Engineer: A methionine sits amid the helices of this site on competence protein ComN from Bacillaceae, and a 63-residue minibinder is modelled against it.

The target sequence is: MEKHPAELYRHHVRPFMKSKLEEFMILGYDHVSEQELWTYLLKKKWKSKEKLMIYKMVSDIMSVRAGEFMNFAAVESYKAPNWFGSEEGTKMLEELL

The starting binder is: SFAMILADAMKKVVKDPGLTKRQKRRALKGFIDYAEEQASLLTEEEMEEIRKLYDELLAEVNQ

Here is the predicted structure of the unmutated complex.
Amino acid sequence: MEKHPAELYRHHVRPFMKSKLEEFMILGYDHVSEQELWTYLLKKKWKSKEKLMIYKMVSDIMSVRAGEFMNFAAVESYKAPNWFGSEEGTKMLEELL
Amino acid sequence: SFAMILADAMKKVVKDPGLTKRQKRRALKGFIDYAEEQASLLTEEEMEEIRKLYDELLAEVNQ
Repeated sequence: MEKHPAELYRHHVRPFMKSKLEEFMILGYDHVSEQELWTYLLKKKWKSKEKLMIYKMVSDIMSVRAGEFMNFAAVESYKAPNWFGSEEGTKMLEELL
Repeated sequence: SFAMILADAMKKVVKDPGLTKRQKRRALKGFIDYAEEQASLLTEEEMEEIRKLYDELLAEVNQ
């Protein structure tokens, strides 16, 4: 398993993650999970940062724009290998195991 | 100390030019929520100092 440096601070920034998810819900995006938002930050905001500071992570979280996040999530769903030829059952099986 | 780390982060977020005033206000609230969740790591005096800093920074953001 790859360990992203940001994982060390995940519990410290959880209140800010919750705040952003509440913002998304108010805007009508009520199916966004914390994990989806976390994945977005790791891939788009923190993908190659050599050193992370808590205040910068907070700033990055608070600055996430819903439209940009949703566009990222839509693109990622088209990249999933099981989108057209595989079954959504692979995802359900992973949740059971 | 934990209180000093919190105070430093709060001051730096308020100064971030990439954030709107609304985003700064939400971040400051988040630091207060975090401090309250971690209240066992703070003395009563330290918590009072953090709340006072919150009020000062919020007033600065709202100017």

How do they meet?

Analyst: Every structure and outcome here is a computed prediction, with no laboratory measurement behind it. That methionine, target Met62, touches binder Leu19 in a loop, and Gln23 and Arg26 in helix 2. Further along helix 2, Phe31 meets target Phe16 and Val58, while Tyr34 meets target His12 and Pro15. From binder helix 1, Ala9, Lys12 and Val13 gather around target Tyr55, and the loop's Asp16 hydrogen-bonds to target Ser59.

Engineer: How does Tyr34Phe stack up against the starting design?

Analyst: It is predicted to fall behind. Removing the hydroxyl costs a hydrogen bond to target His12, and the ring keeps its packing there but leaves Pro15. The starting design remains the parent sequence.

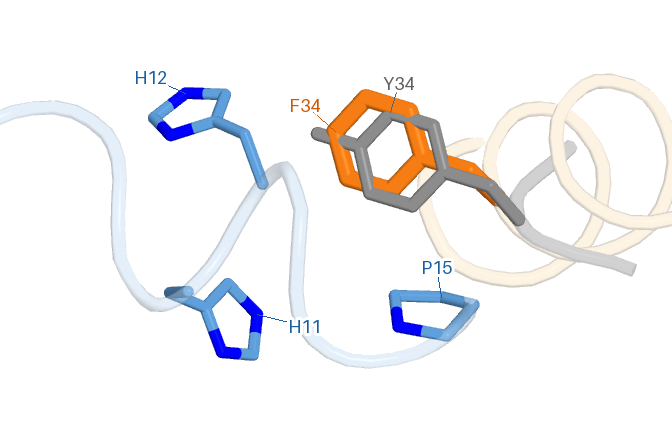
Binder Tyr34Phe is shown with the old side chain in gray, the new one in orange, and target His11, His12 and Pro15 in blue. Only one of the repeated predictions is pictured each time, with dashes for its possible hydrogen bonds; the text counts only contacts that most of the models share.

Engineer: Does Met10Leu, in helix 1, make a better binder?

Analyst: No, a far worse one in the prediction. Met10 has no steady contact with the target, yet the variant cannot be placed reliably. Branched leucine may disturb the binder's own packing.

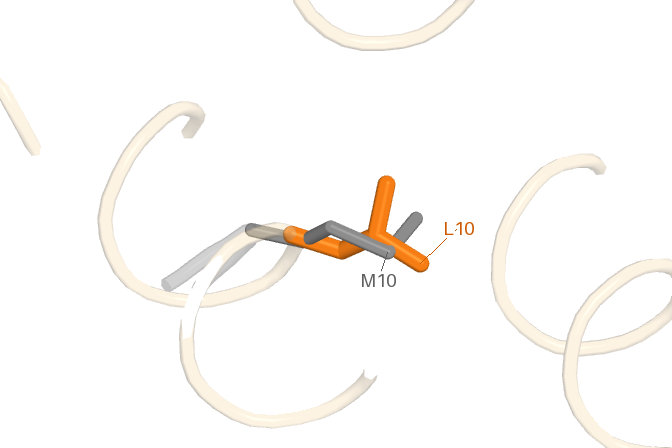
Binder Met10Leu is shown with no target residue near enough to draw.

Engineer: Would Arg26Met bind better or worse than the parent sequence?

Analyst: Worse, as modelled. Arginine hydrogen-bonds to both the backbone and side chain of target Ser19 while resting against Met62. Methionine cannot donate those bonds, which may be why its binding arrangement is uncertain.

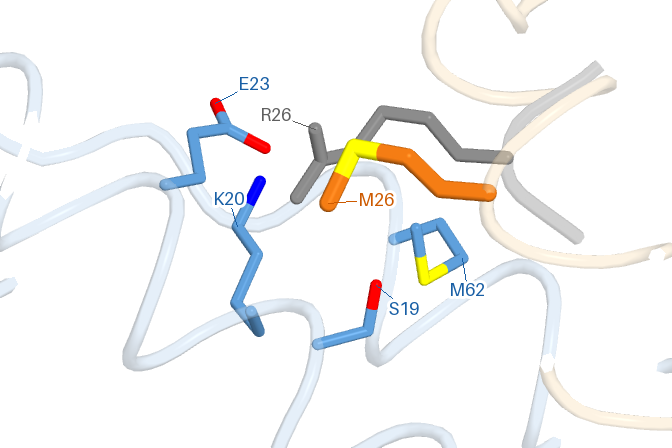
Binder Arg26Met appears with target Ser19, Lys20, Glu23 and Met62.

Engineer: How does Phe31Tyr compare?

Analyst: Its predicted binding is far behind. Phenylalanine lies against the nonpolar target residues Phe16 and Val58, whereas tyrosine gives no dependable complex. A hydroxyl is probably costly to bury in that patch.

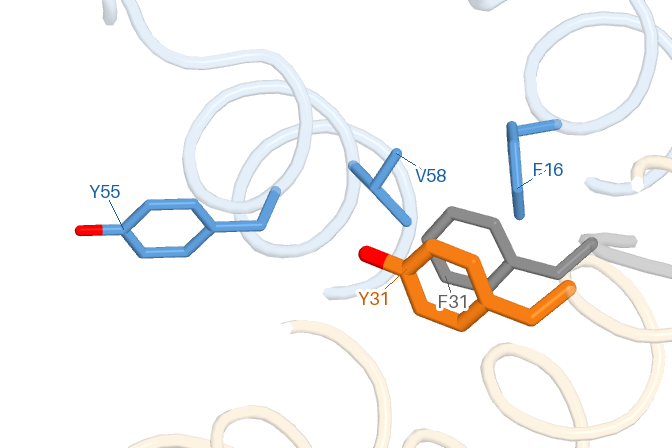
Binder Phe31Tyr appears with target Phe16, Tyr55 and Val58.

Engineer: Does Leu19Gln improve the binder?

Analyst: No, it is expected to bind much worse. Leucine nestles against target Ser59, Met62 and Ser63, and with glutamine the binder's position becomes unclear. A polar amide seems a poor replacement for that hydrophobic packing.

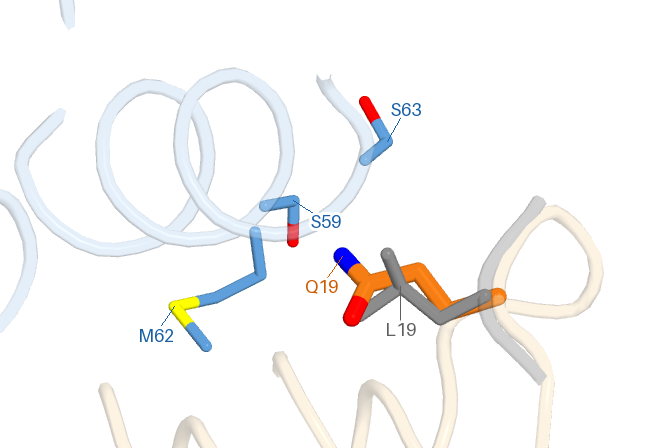
Binder Leu19Gln is laid onto the parent's pose beside target Ser59, Met62 and Ser63.

Engineer: Would Leu19Tyr bind better or worse?

Analyst: Far worse by prediction, again without a trustworthy placement. Tyrosine offers nonpolar surface, but on a larger, rigid ring with a polar tip. Together, the two variants suggest that the spot beside target Met62 suits a compact hydrophobic side chain.

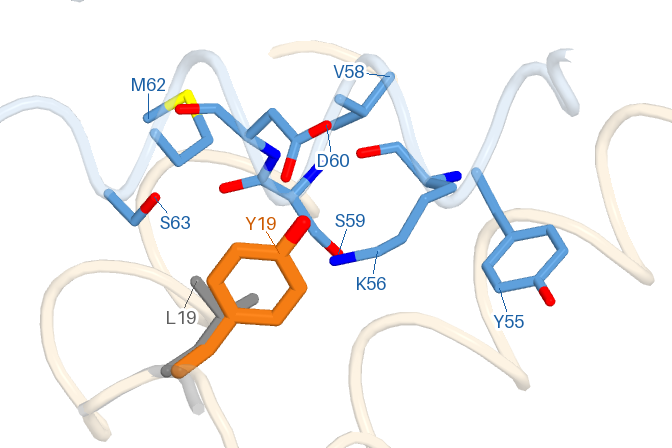
Binder Leu19Tyr is laid onto the parent's pose among target residues including Tyr55, Ser59, Met62 and Ser63.

Engineer: Where does Asp33Lys, in helix 2, stand against the parent sequence?

Analyst: Ahead of it in predicted binding, so Lys33 is carried forward. Aspartate makes no lasting target contact, and lysine only grazes target Pro15. That touch explains little, though the charge reversal might help the binder's own helix or its longer-range electrostatics.

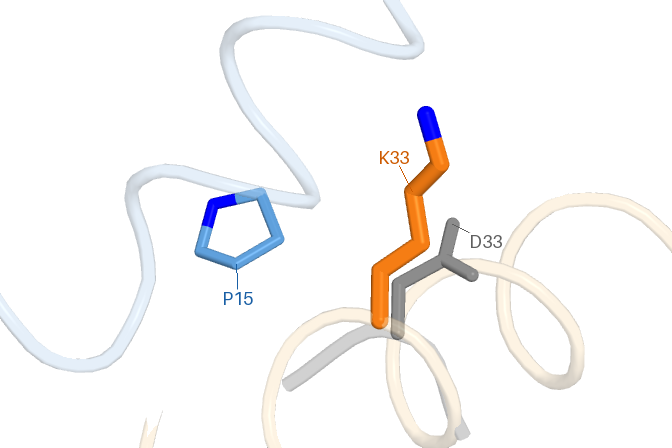
Binder Asp33Lys appears with target Pro15.

Engineer: With Lys33 in place, does Tyr34Phe make a better binder?

Analyst: No, the prediction is again worse. This time phenylalanine keeps the packing on both target His12 and Pro15, and only the hydrogen bond to His12 goes. An aromatic ring here apparently does better with its hydroxyl.

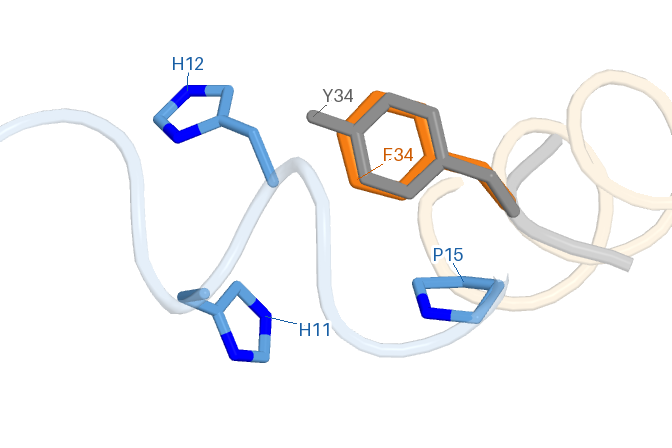
Binder Tyr34Phe appears with target His11, His12 and Pro15.

Engineer: Would Gly30Met, also in helix 2, strengthen or weaken binding?

Analyst: It is predicted to weaken it greatly. Glycine just brushes target Pro15 and Phe16, while methionine presses against Phe16 and Ser19. The helices run close here, so a long side chain probably crowds them even as it adds contact.

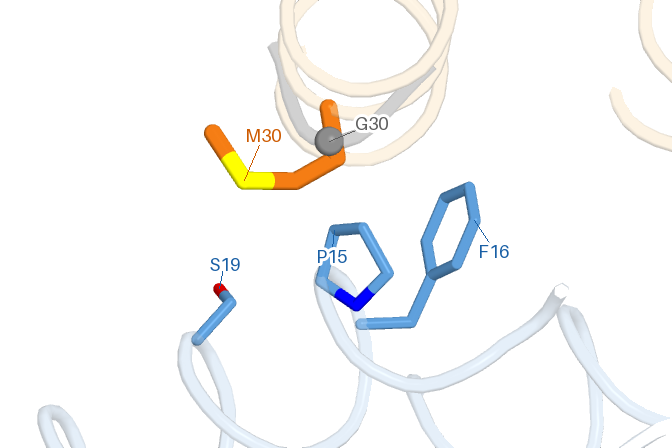
Binder Gly30Met appears with target Pro15, Phe16 and Ser19.

Engineer: How does Gln23Asp stack up?

Analyst: It comes out ahead in the prediction and joins Lys33 in the parent sequence. Aspartate gives up glutamine's hydrogen bond to the backbone of target Met62, but still packs on that residue and forms a salt bridge with target Arg65. The new pairing seems to outweigh both the lost bond and the nearby negative charge of target Glu23.

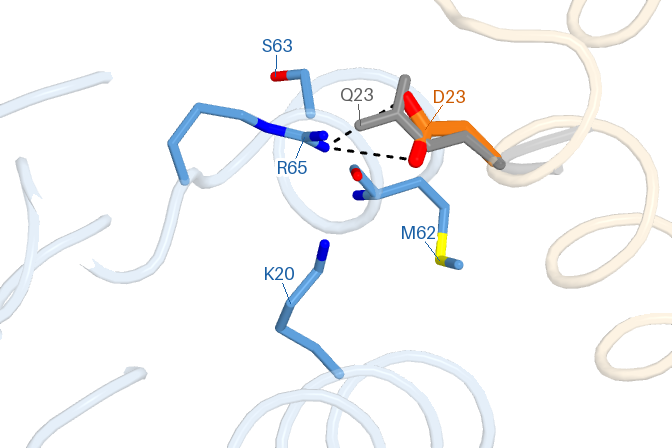
Binder Gln23Asp appears with target Lys20, Met62, Ser63 and Arg65.

Engineer: Does Gly30Ala improve binding?

Analyst: No, computed binding is about the same, and glycine stays. Alanine rests on target Phe16, and binder Ala27 gains contact with target Met62, without a clear benefit. There appears to be room for a methyl group, though not for methionine.

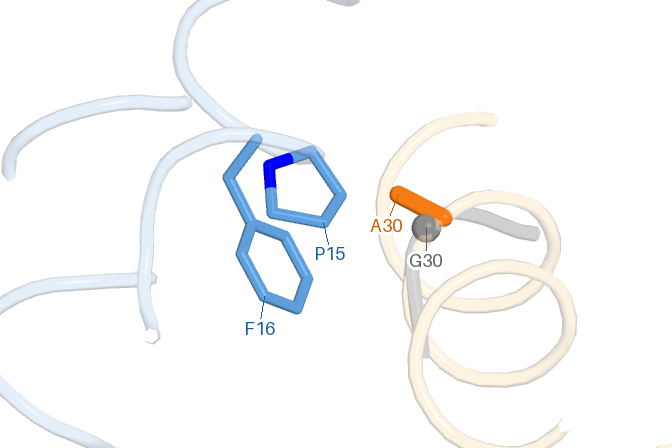
Binder Gly30Ala appears with target Pro15 and Phe16.

Engineer: Would Val13Trp bind better or worse?

Analyst: Much worse, as modelled. Valine fits against target Tyr55 and Val58, while the tryptophan variant finds no convincing way to sit on the target. The indole is likely too bulky for that space.

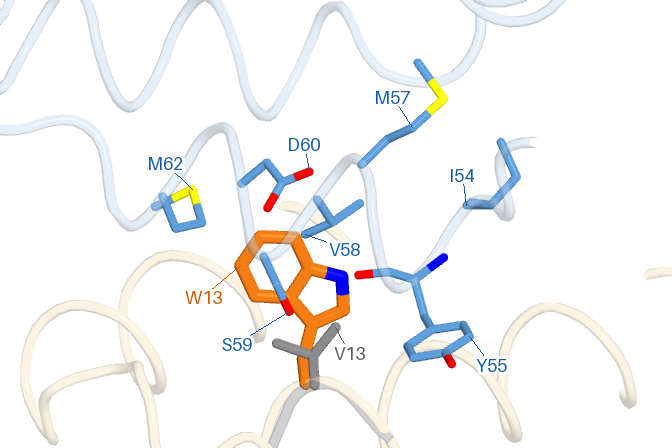
Binder Val13Trp is laid onto the parent's pose among target residues including Ile54, Tyr55, Val58 and Met62.

Engineer: How does Lys12Glu compare with the parent sequence?

Analyst: It is predicted to trail. Either side chain lies against target Tyr55, but with glutamate, binder Ala9 loses its contact with that ring. The shorter, oppositely charged residue may shift how helix 1 sits.

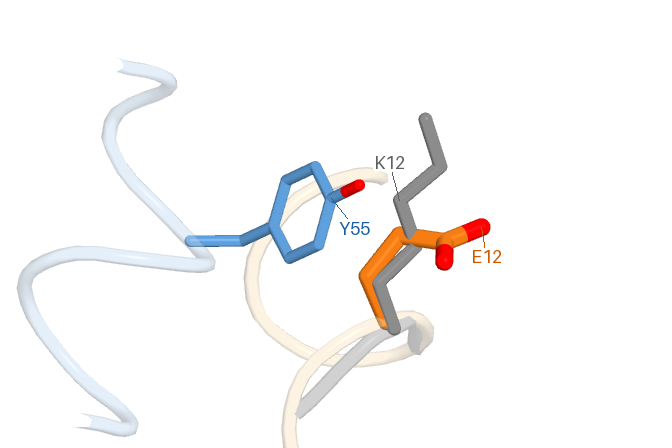
Binder Lys12Glu appears with target Tyr55.

Engineer: Does Asp23Glu make this a better binder?

Analyst: No, a far worse one by prediction. Glutamate still touches target Met62 and is no longer close to target Glu23, but the salt bridge to Arg65 disappears. Binder Leu19 also loses Met62, and a new hydrogen bond from binder Gln38 to target His11 does not compensate. With the charge unchanged, the extra length is the likely problem.

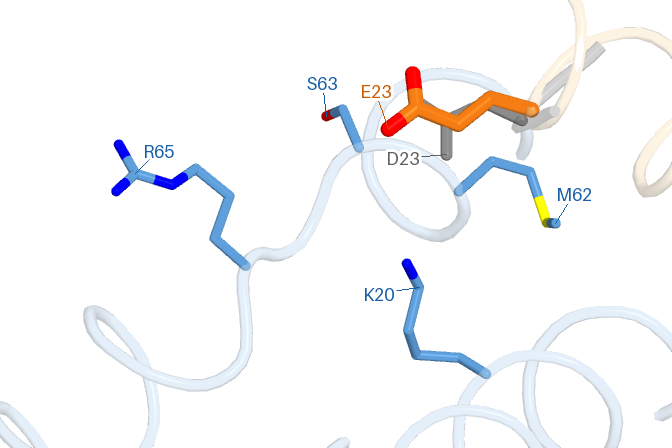
Binder Asp23Glu appears with target Lys20, Met62, Ser63 and Arg65.

Engineer: Would Tyr34Leu bind better or worse?

Analyst: Better, according to the prediction, so Leu34 enters the parent sequence. Leucine packs against target His12 without tyrosine's hydrogen bond or its Pro15 contact, and binder Lys33 now settles onto target Pro15. The hydrogen bond is therefore dispensable. Since phenylalanine fares worse than tyrosine, the gain plausibly comes from leucine's smaller, branched shape.

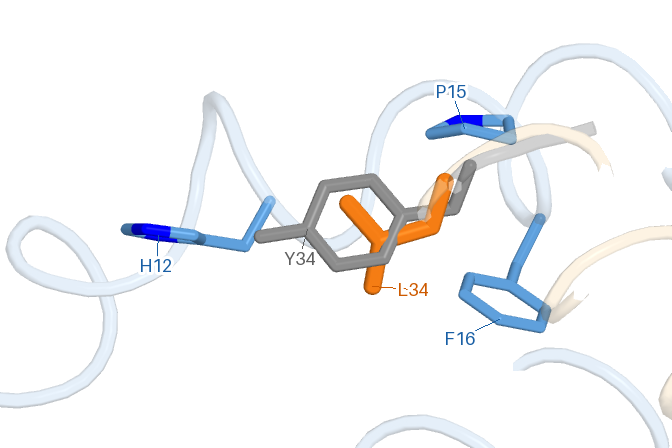
Binder Tyr34Leu appears with target His12, Pro15 and Phe16.

Engineer: How does Met10Leu fare against this parent sequence?

Analyst: It falls behind in predicted binding. Neither residue makes steady contact with the target, but with leucine, binder Val13 comes away from target Tyr55 and Val58. That fits an indirect role for Met10 in holding helix 1 in position.

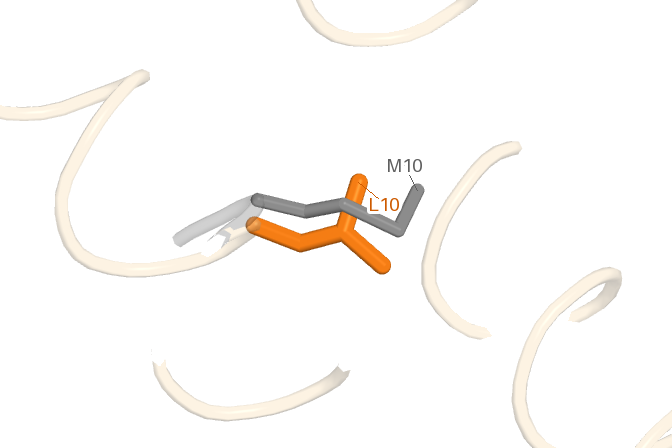
Binder Met10Leu is shown without target residues, as none lies close enough.

Engineer: Which design is best overall?

Analyst: The one combining Gln23Asp, Asp33Lys and Tyr34Leu. It is predicted to bind far better than the starting design, and its interface is modelled with confidence.

Its sequence is: SFAMILADAMKKVVKDPGLTKRDKRRALKGFIKLAEEQASLLTEEEMEEIRKLYDELLAEVNQ

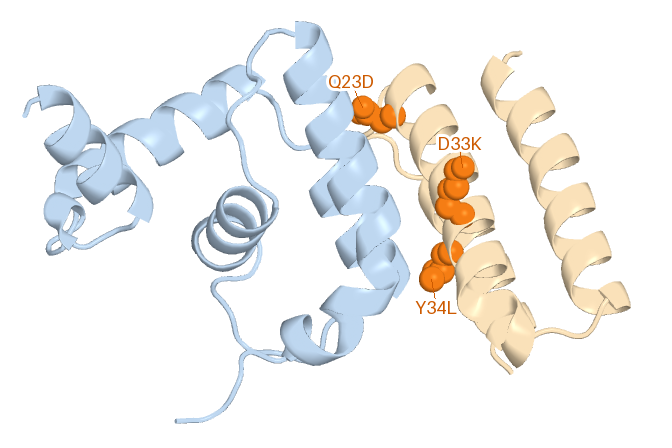
The whole final complex shows the target in pale blue and the binder in pale orange, with orange spheres for the side chains that differ from the start.

Engineer: What does this target want from a binder?

Analyst: The predictions favor closely fitted nonpolar side chains at the center: binder Val13 against target Tyr55 and Val58, Leu19 against target Met62, and Phe31 against target Phe16 and Val58. Around them, they favor polar groups with suitable reach, namely Arg26 for target Ser19 and a short acid, Asp23, for target Arg65. Binder Asp16 keeps its hydrogen bond to target Ser59, though no variant tests it.

Near target His12 and Pro15, they prefer leucine at binder position 34 over either aromatic tried, and lysine over aspartate at 33. In helix 1, they favor keeping Lys12 beside target Tyr55, and Met10 despite its lack of steady contact. They disfavor bulk at binder positions 13 and 19, added polarity at 19 and 31, a longer acid at 23, and a long side chain at 30, where glycine or alanine fits.